# Tuning a nanobody against glutathione S-transferase

The target was the N-terminal domain of a glutathione S-transferase. Its binding site spanned two helices, a pair of strands with their connecting loop, and the C-terminal tail.

Target sequence: MRLVLRYFFRTLRLLLAPVMLIAEKLSTPQAVERSDEEQAEVDRACESLALYQFRTCPFCIKVRKEIARLGLKIEIRDAQLDPDHRQALQEGGGKVKVPCLHITHEDGSVEWLYESDAINAYLHKRFGAA

Starting nanobody: QVQLQESGGGLVQAGGSLRLSCAASGSTYRIYRMGWYRQAPGKEREFVAGISNLGGTTYADSVKGRFTISRDNDTVYLQMNSLKPEDTAVYYCAASLNLLAKKESEYDYWGQGTQVTVSS

In silico complex, binder last:
Amino acid sequence: MRLVLRYFFRTLRLLLAPVMLIAEKLSTPQAVERSDEEQAEVDRACESLALYQFRTCPFCIKVRKEIARLGLKIEIRDAQLDPDHRQALQEGGGKVKVPCLHITHEDGSVEWLYESDAINAYLHKRFGAA
Amino acid sequence: QVQLQESGGGLVQAGGSLRLSCAASGSTYRIYRMGWYRQAPGKEREFVAGISNLGGTTYADSVKGRFTISRDNDTVYLQMNSLKPEDTAVYYCAASLNLLAKKESEYDYWGQGTQVTVSS
Repeated sequence: MRLVLRYFFRTLRLLLAPVMLIAEKLSTPQAVERSDEEQAEVDRACESLALYQFRTCPFCIKVRKEIARLGLKIEIRDAQLDPDHRQALQEGGGKVKVPCLHITHEDGSVEWLYESDAINAYLHKRFGAA
Repeated sequence: QVQLQESGGGLVQAGGSLRLSCAASGSTYRIYRMGWYRQAPGKEREFVAGISNLGGTTYADSVKGRFTISRDNDTVYLQMNSLKPEDTAVYYCAASLNLLAKKESEYDYWGQGTQVTVSS
């Protein structure tokens, strides 16, 4: 009985992952529009950003939706399957928790911003319309 | 909290030059855009120049070719050349946490202003 339940839930997770990813694509809002010059500056600014995430995590999906809405090209670092990213998150950010936005400032200093609501507020303030 | 300190204002003859400086201190967040606004007596405050932390500059049409904005970290400068009496105004330093700030309302922090007077 315990073995059957274990395999049932494992199989269920494997089948639901593609459904969750399809649902994310269908619910992704249309990106804001900008001039080509403004978008180029946004793209340059995003080179200093990276998102540590688990692909199917609901909080990570929430952040990816905001990234898409704002038209941001942010590097994705999978911390679930990539041990190097998981180690960087632990050593740099202090805990293996996602989503986490890795911010490299112009002076080379690094900020590790946790919590999906805080990440979205930061992105909206920096790149959104007033 | 964030404080903006302007300096460099004063009285100058028409055709002269001034250099304004503004230093931002106390910011908890990175300042992504800084700029200058000015307000002449009896008029609305108007945009003069803006600069992003990545070096992108914008200028009002009335000052293009005469004014140059520059930035070093959280200090912004405005080099004002070929000054005219109509440039007489209080010049305000402004800072924004928004990279793309265009409107006055999108600037989060403001200095107290420095007077620039251009005599004919």

All structures and binding outcomes here were predicted by computer, not measured. Each candidate was compared with the parent, the best design up to that point. Numbering runs sequentially along each chain, without an antibody scheme, and residues belong to the nanobody unless marked as the target's.

## 1. R30->Q and S52->Y

Pairing R30->Q in CDR1 with S52->Y in CDR2 was predicted to weaken binding. R30 had touched target H105 and formed salt bridges with target E106 and D107, while S52 had hydrogen-bonded to target E41. The candidate had no reliable placement, so lost charge and added bulk both remained suspects.

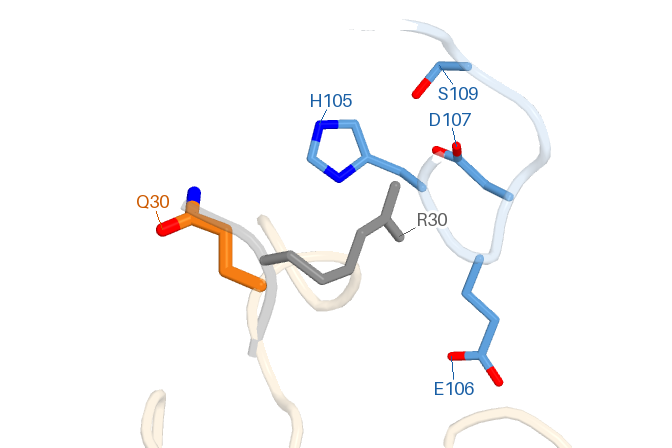
R30->Q near target H105, E106, D107 and S109, with the old side chain gray, the new orange and target residues blue. In every panel, a dashed line is a polar contact in that particular model; the text follows the consensus of the predictions, so the two can differ.

## 2. Y32->N and S52->N

Together, Y32->N in CDR1 and S52->N strengthened predicted binding. Y32 had hydrogen-bonded to target Y122 and leaned on target R126; the smaller N32 both touched and hydrogen-bonded to that arginine. N52 kept the bond to target E41, and R30 shifted to target E111 and Y122. Both swaps were carried forward.

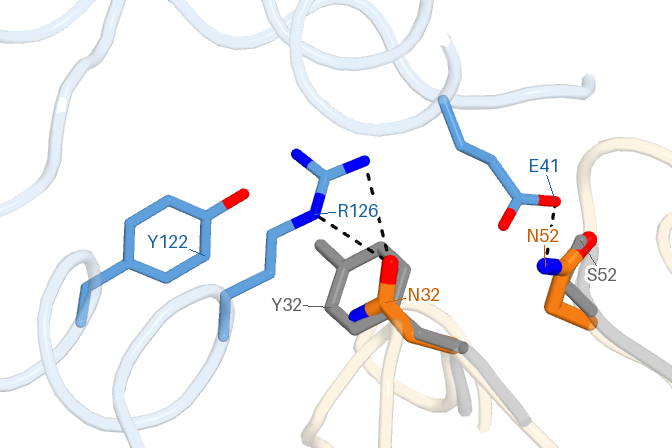
Y32->N and S52->N with target E41, Y122 and R126.

## 3. N32->Y

The reversal N32->Y was predicted to weaken binding sharply. The hydrogen bond to target R126 gave way to an uncertain pose, suggesting that the small amide mattered, at least alongside N52.

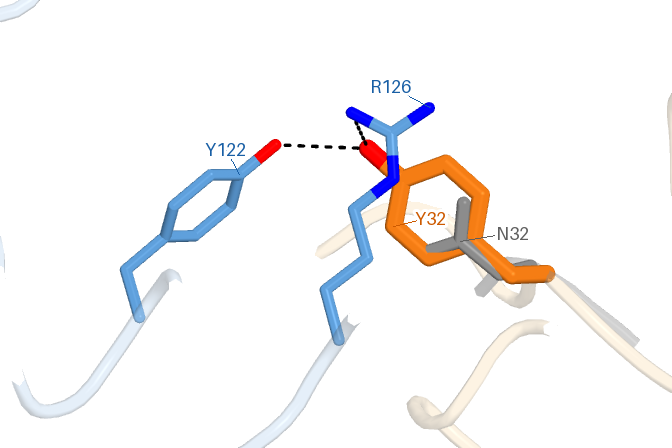
N32->Y beside target Y122 and R126.

## 4. N52->S and N53->S

Predicted binding fell steeply with N52->S and N53->S in CDR2. N52 had bonded to target E41, whereas N53 only grazed target E106 and R126. With no dependable pose, neither serine could be singled out.

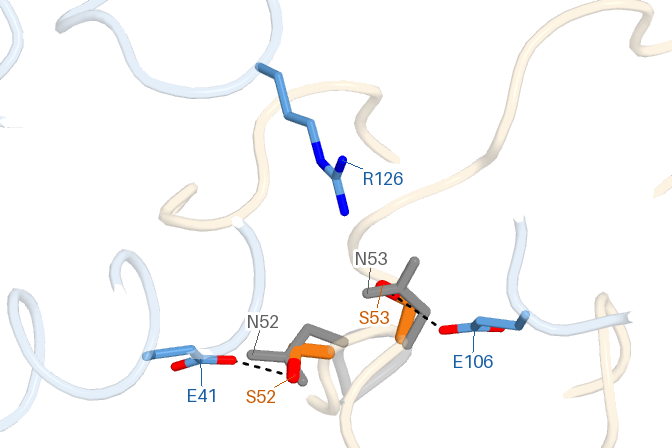
N52->S and N53->S with target E41, E106 and R126.

## 5. N52->Q

N52->Q alone greatly weakened predicted binding and left the complex unresolved. Glutamine carries the same amide one carbon farther out, so the bond to target E41 may have depended on a short reach.

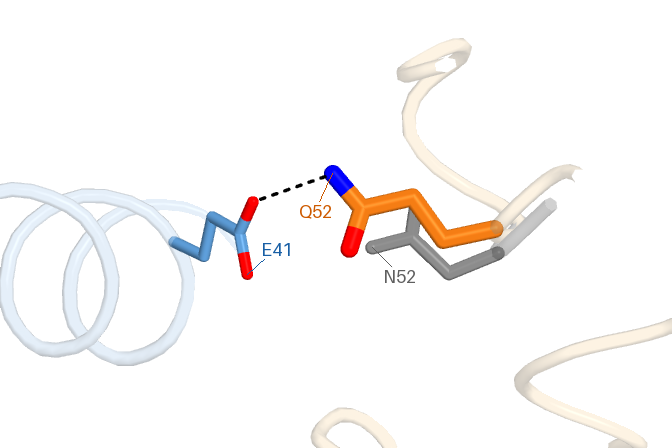
N52->Q beside target E41.

## 6. L54->I

L54->I in CDR2 left predicted binding essentially unchanged. Leucine had rested on target E41 and A45, and isoleucine rested on target R44 and A45. Either aliphatic shape seemed to suit this helix face, and the parent kept leucine.

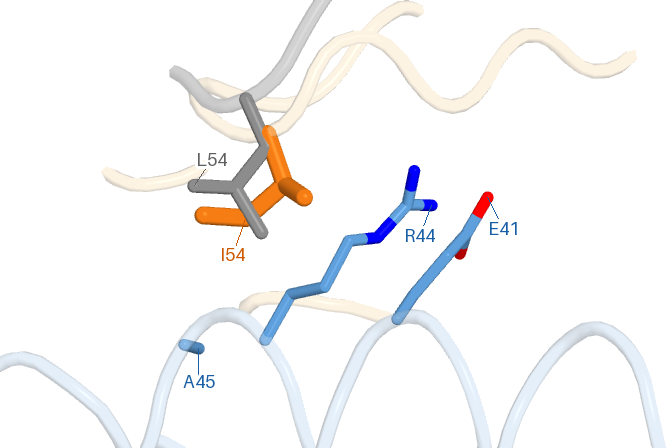
L54->I against target E41, R44 and A45.

## 7. L97->E

In CDR3, L97->E was predicted to strengthen binding. Both side chains lay against target K125, whose positive charge plausibly favored glutamate, although no salt bridge appeared. Y29 in CDR1 also gained hydrogen bonds to target D107 and S109. This candidate became the parent.

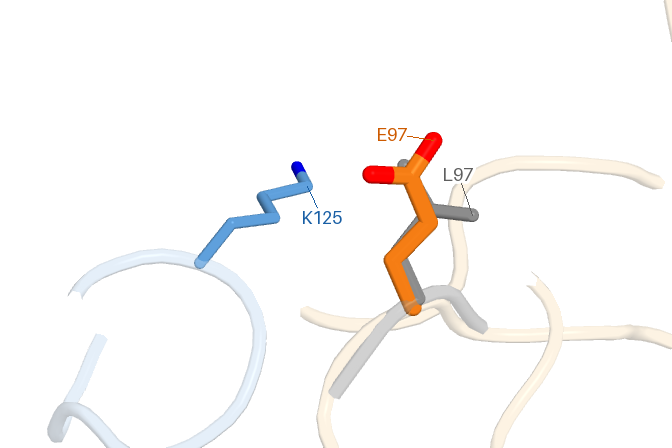
L97->E beside target K125.

## 8. L54->Y

L54->Y weakened predicted binding. Tyrosine kept leucine's packing on target R44 and A45, though not E41, and added hydrogen bonds involving target R44 and R126. However, Y29 lost its bonds to target D107 and S109, so the ring may have helped locally while displacing the nanobody.

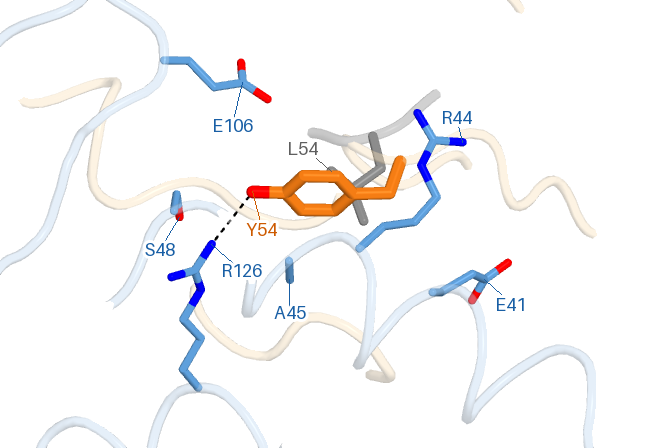
L54->Y among target E41, R44, A45, S48, E106 and R126.

## 9. Y29->K and L100->F

Combining Y29->K with L100->F in CDR3 was predicted to weaken binding. K29 kept tyrosine's partners and formed a salt bridge with target D107. F100 extended leucine's contact with target E38 to E41 and V42, while L99 lost that valine. Crowding was possible, but the contacts did not settle the cause.

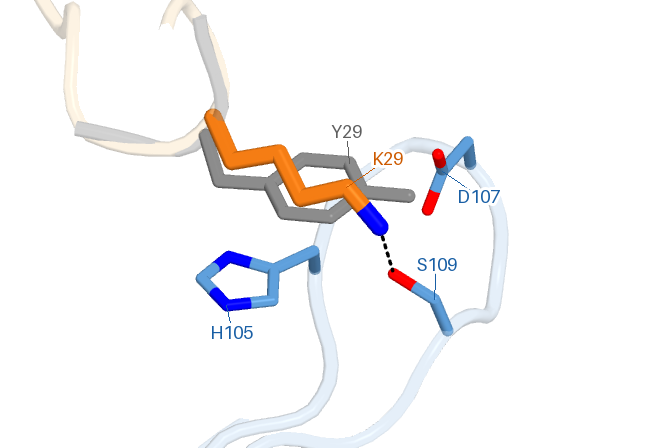
Y29->K with target H105, D107 and S109.

## 10. R30->G

R30->G brought a large drop in predicted binding. Glycine replaced neither the salt bridge to target E111 nor the packing on target Y122, and Y29 moved from target H105 and D107 toward Y122 and K125. The long, charged arginine probably held CDR1 in place.

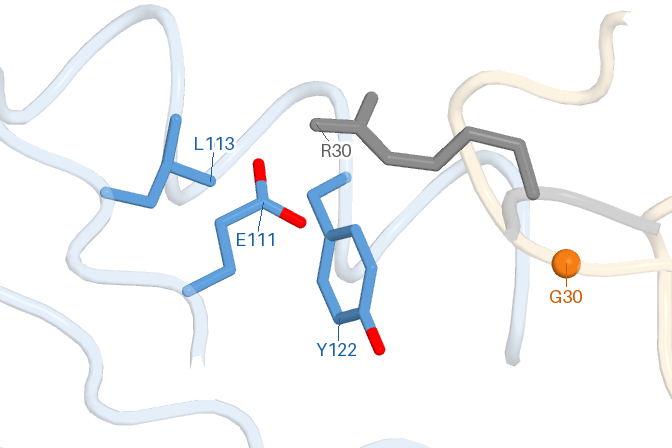
R30->G near target E111, L113 and Y122.

## 11. N52->H and L100->F

With N52->H and L100->F, predicted binding was much weaker. H52 kept the bond to target E41 and packed against it, while F100 touched target V42 as well as E38. Y29 lost its hold on target D107 and S109, perhaps because one or both rings shifted the fit.

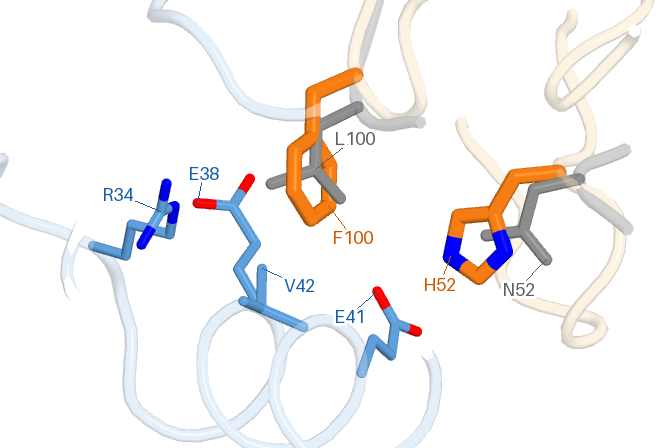
N52->H and L100->F with target R34, E38, E41 and V42.

## 12. L99->R

L99->R in CDR3 was predicted to weaken binding severely. Leucine had nestled against target V42 and F127, its backbone bonded to that of target R126. The candidate found no convincing pose, as might be expected from putting charge into a hydrophobic patch.

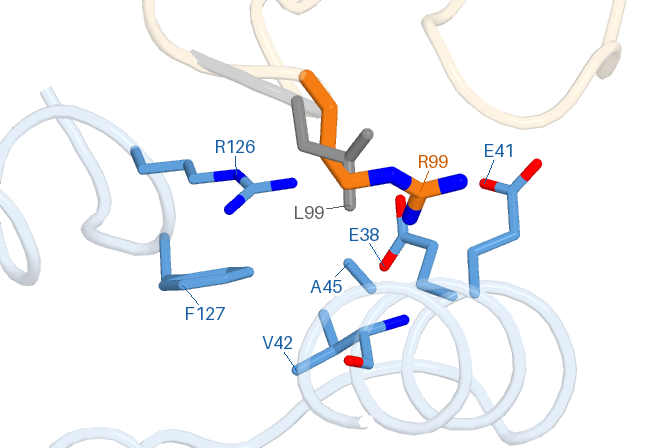
L99->R, laid onto the parent's pose, with target E38, E41, V42, A45, R126 and F127.

## 13. E97->Q

E97->Q lowered predicted binding. Glutamine still lay against target K125, but Y29 lost its bond to target S109. Since glutamine is nearly glutamate's shape, the comparison pointed to a benefit from negative charge.

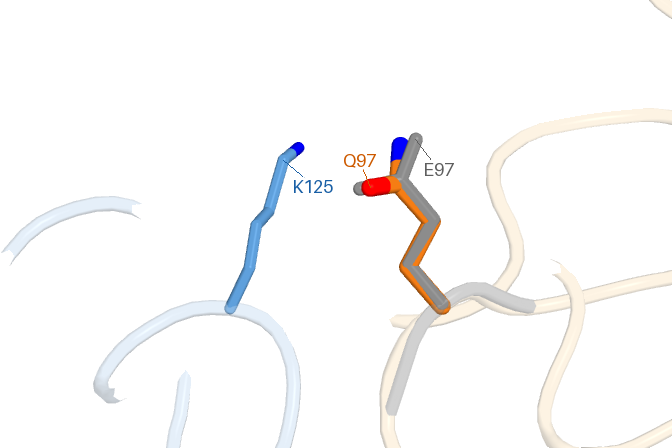
E97->Q beside target K125.

## 14. N53->W and G56->M

The CDR2 swaps N53->W and G56->M weakened predicted binding considerably. Like asparagine, W53 only brushed the target, whereas M56 packed on target E37 and E41, which glycine had scarcely approached. Y29 again lost target D107 and S109, suggesting that the added bulk disturbed the fit.

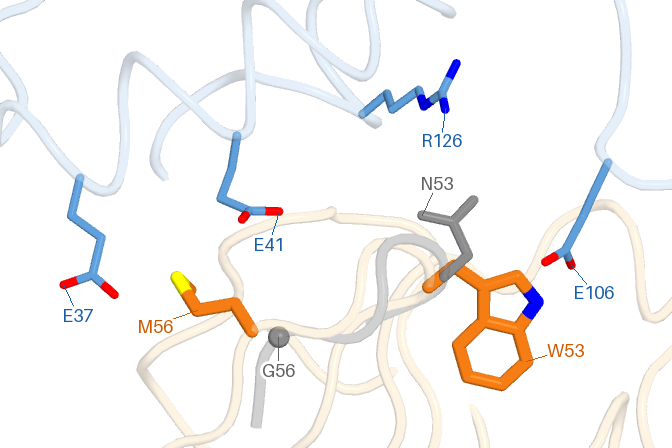
N53->W and G56->M with target E37, E41, E106 and R126.

## 15. E106->R

Swapping the nanobody's own CDR3 glutamate, E106->R, was predicted to strengthen binding. Its hydrogen bond moved from the backbone of target A130 to that of A129, and K102 gained packing and a backbone bond with target A130. A positive side chain may have better suited the tail's carbonyls and terminal carboxylate. The swap was carried forward.

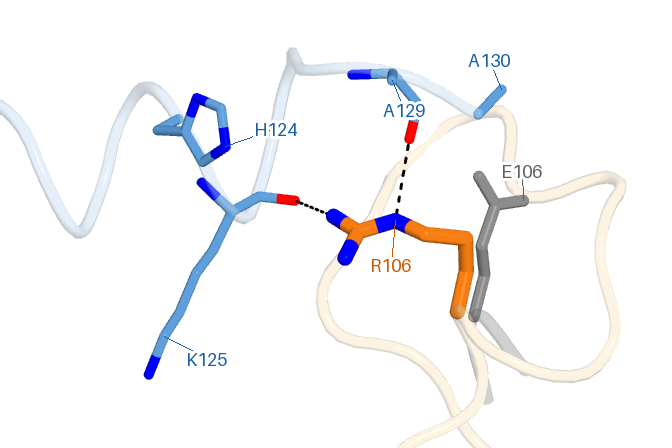
E106->R with target H124, K125, A129 and A130.

## 16. N52->S

N52->S made little difference to predicted binding, and the parent stayed. Serine preserved the bond to target E41, so either short polar residue appeared adequate. The loss in candidate 4 may therefore have reflected N53->S or that earlier parent.

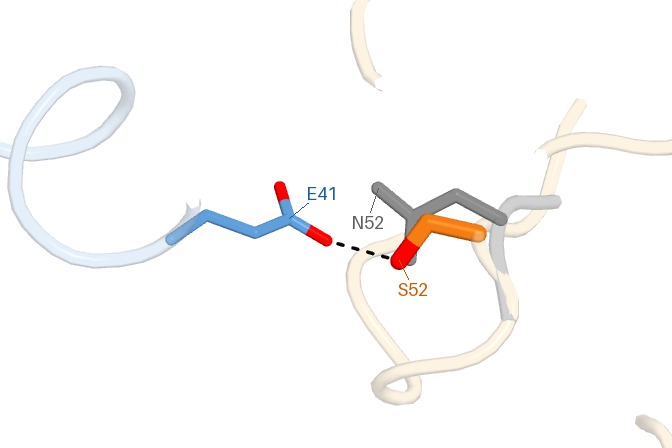
N52->S beside target E41.

## 17. A101->N

A101->N in CDR3 sharply reduced predicted binding. Both residues merely skimmed the target's tail, but K102 lost its salt bridge to target E38 and its contacts with target A130. Alanine probably mattered by shaping the loop for its neighbor.

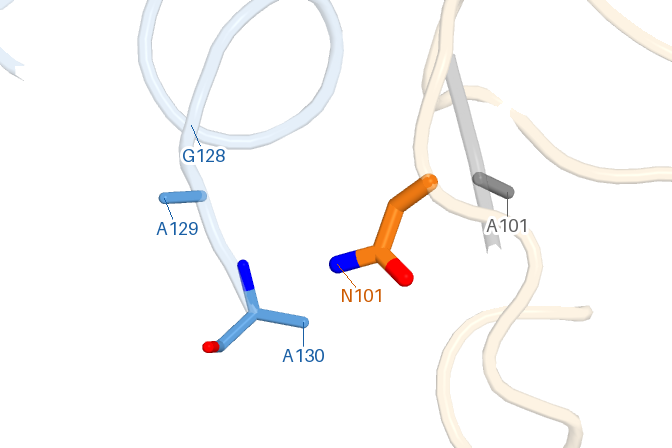
A101->N near target G128, A129 and A130.

## 18. N52->T and R106->E

N52->T with R106->E was predicted to weaken binding substantially. T52 kept the bond to target E41, and nanobody E106 bonded to target A130 in place of A129. D108 gained a salt bridge to target K125, but Y29 lost target D107 and S109. Undoing a favorable swap likely contributed, leaving threonine's share unknown.

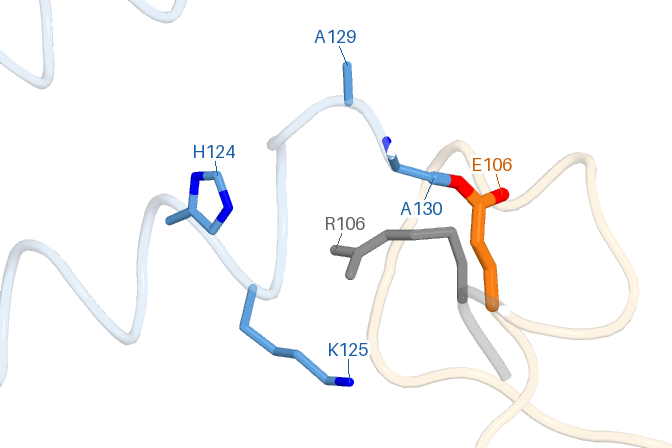
R106->E with target H124, K125, A129 and A130.

## What the target wanted

Candidate 15 was the best overall. It carried Y32->N, S52->N, L97->E and E106->R, and was predicted to bind far more strongly than the start, with a confidently modelled interface.

Final nanobody: QVQLQESGGGLVQAGGSLRLSCAASGSTYRINRMGWYRQAPGKEREFVAGINNLGGTTYADSVKGRFTISRDNDTVYLQMNSLKPEDTAVYYCAASENLLAKKESRYDYWGQGTQVTVSS

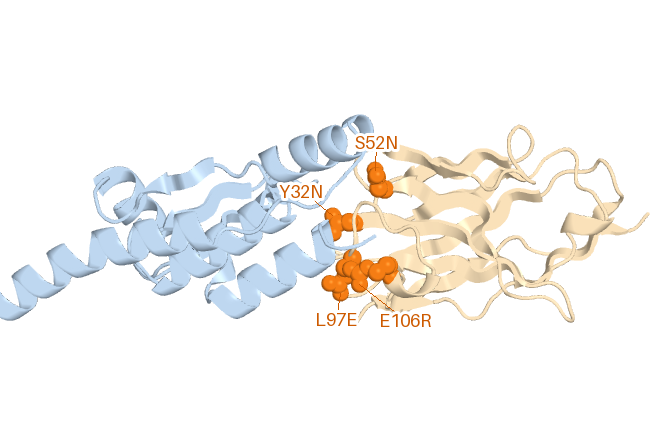
The final complex, with the target pale blue, the nanobody pale orange and side chains differing from the start as orange spheres.

In CDR1, the predictions favored Y29 bonding to target D107 and S109, a long positive R30 reaching target E111, and a compact N32 against target R126. In CDR2, they favored asparagine or serine at 52 for target E41, and leucine or isoleucine at 54 over target A45.

CDR3 fared best with a negative E97 beside target K125, a hydrophobic L99 on target V42 and F127, a small A101 and a positive R106 at the tail. N98, K102 and K103, never varied, also bonded to the backbone of the target's C-terminal stretch, and K102 paired with target E38.

The predictions argued against charge at 99, removing the side chain at 30, and enlarging 32, 52, 54 or 101. Phenylalanine at 100 was doubtful, though tested only in pairs. Above all, new local contacts tended not to pay when Y29 lost its hold across the interface.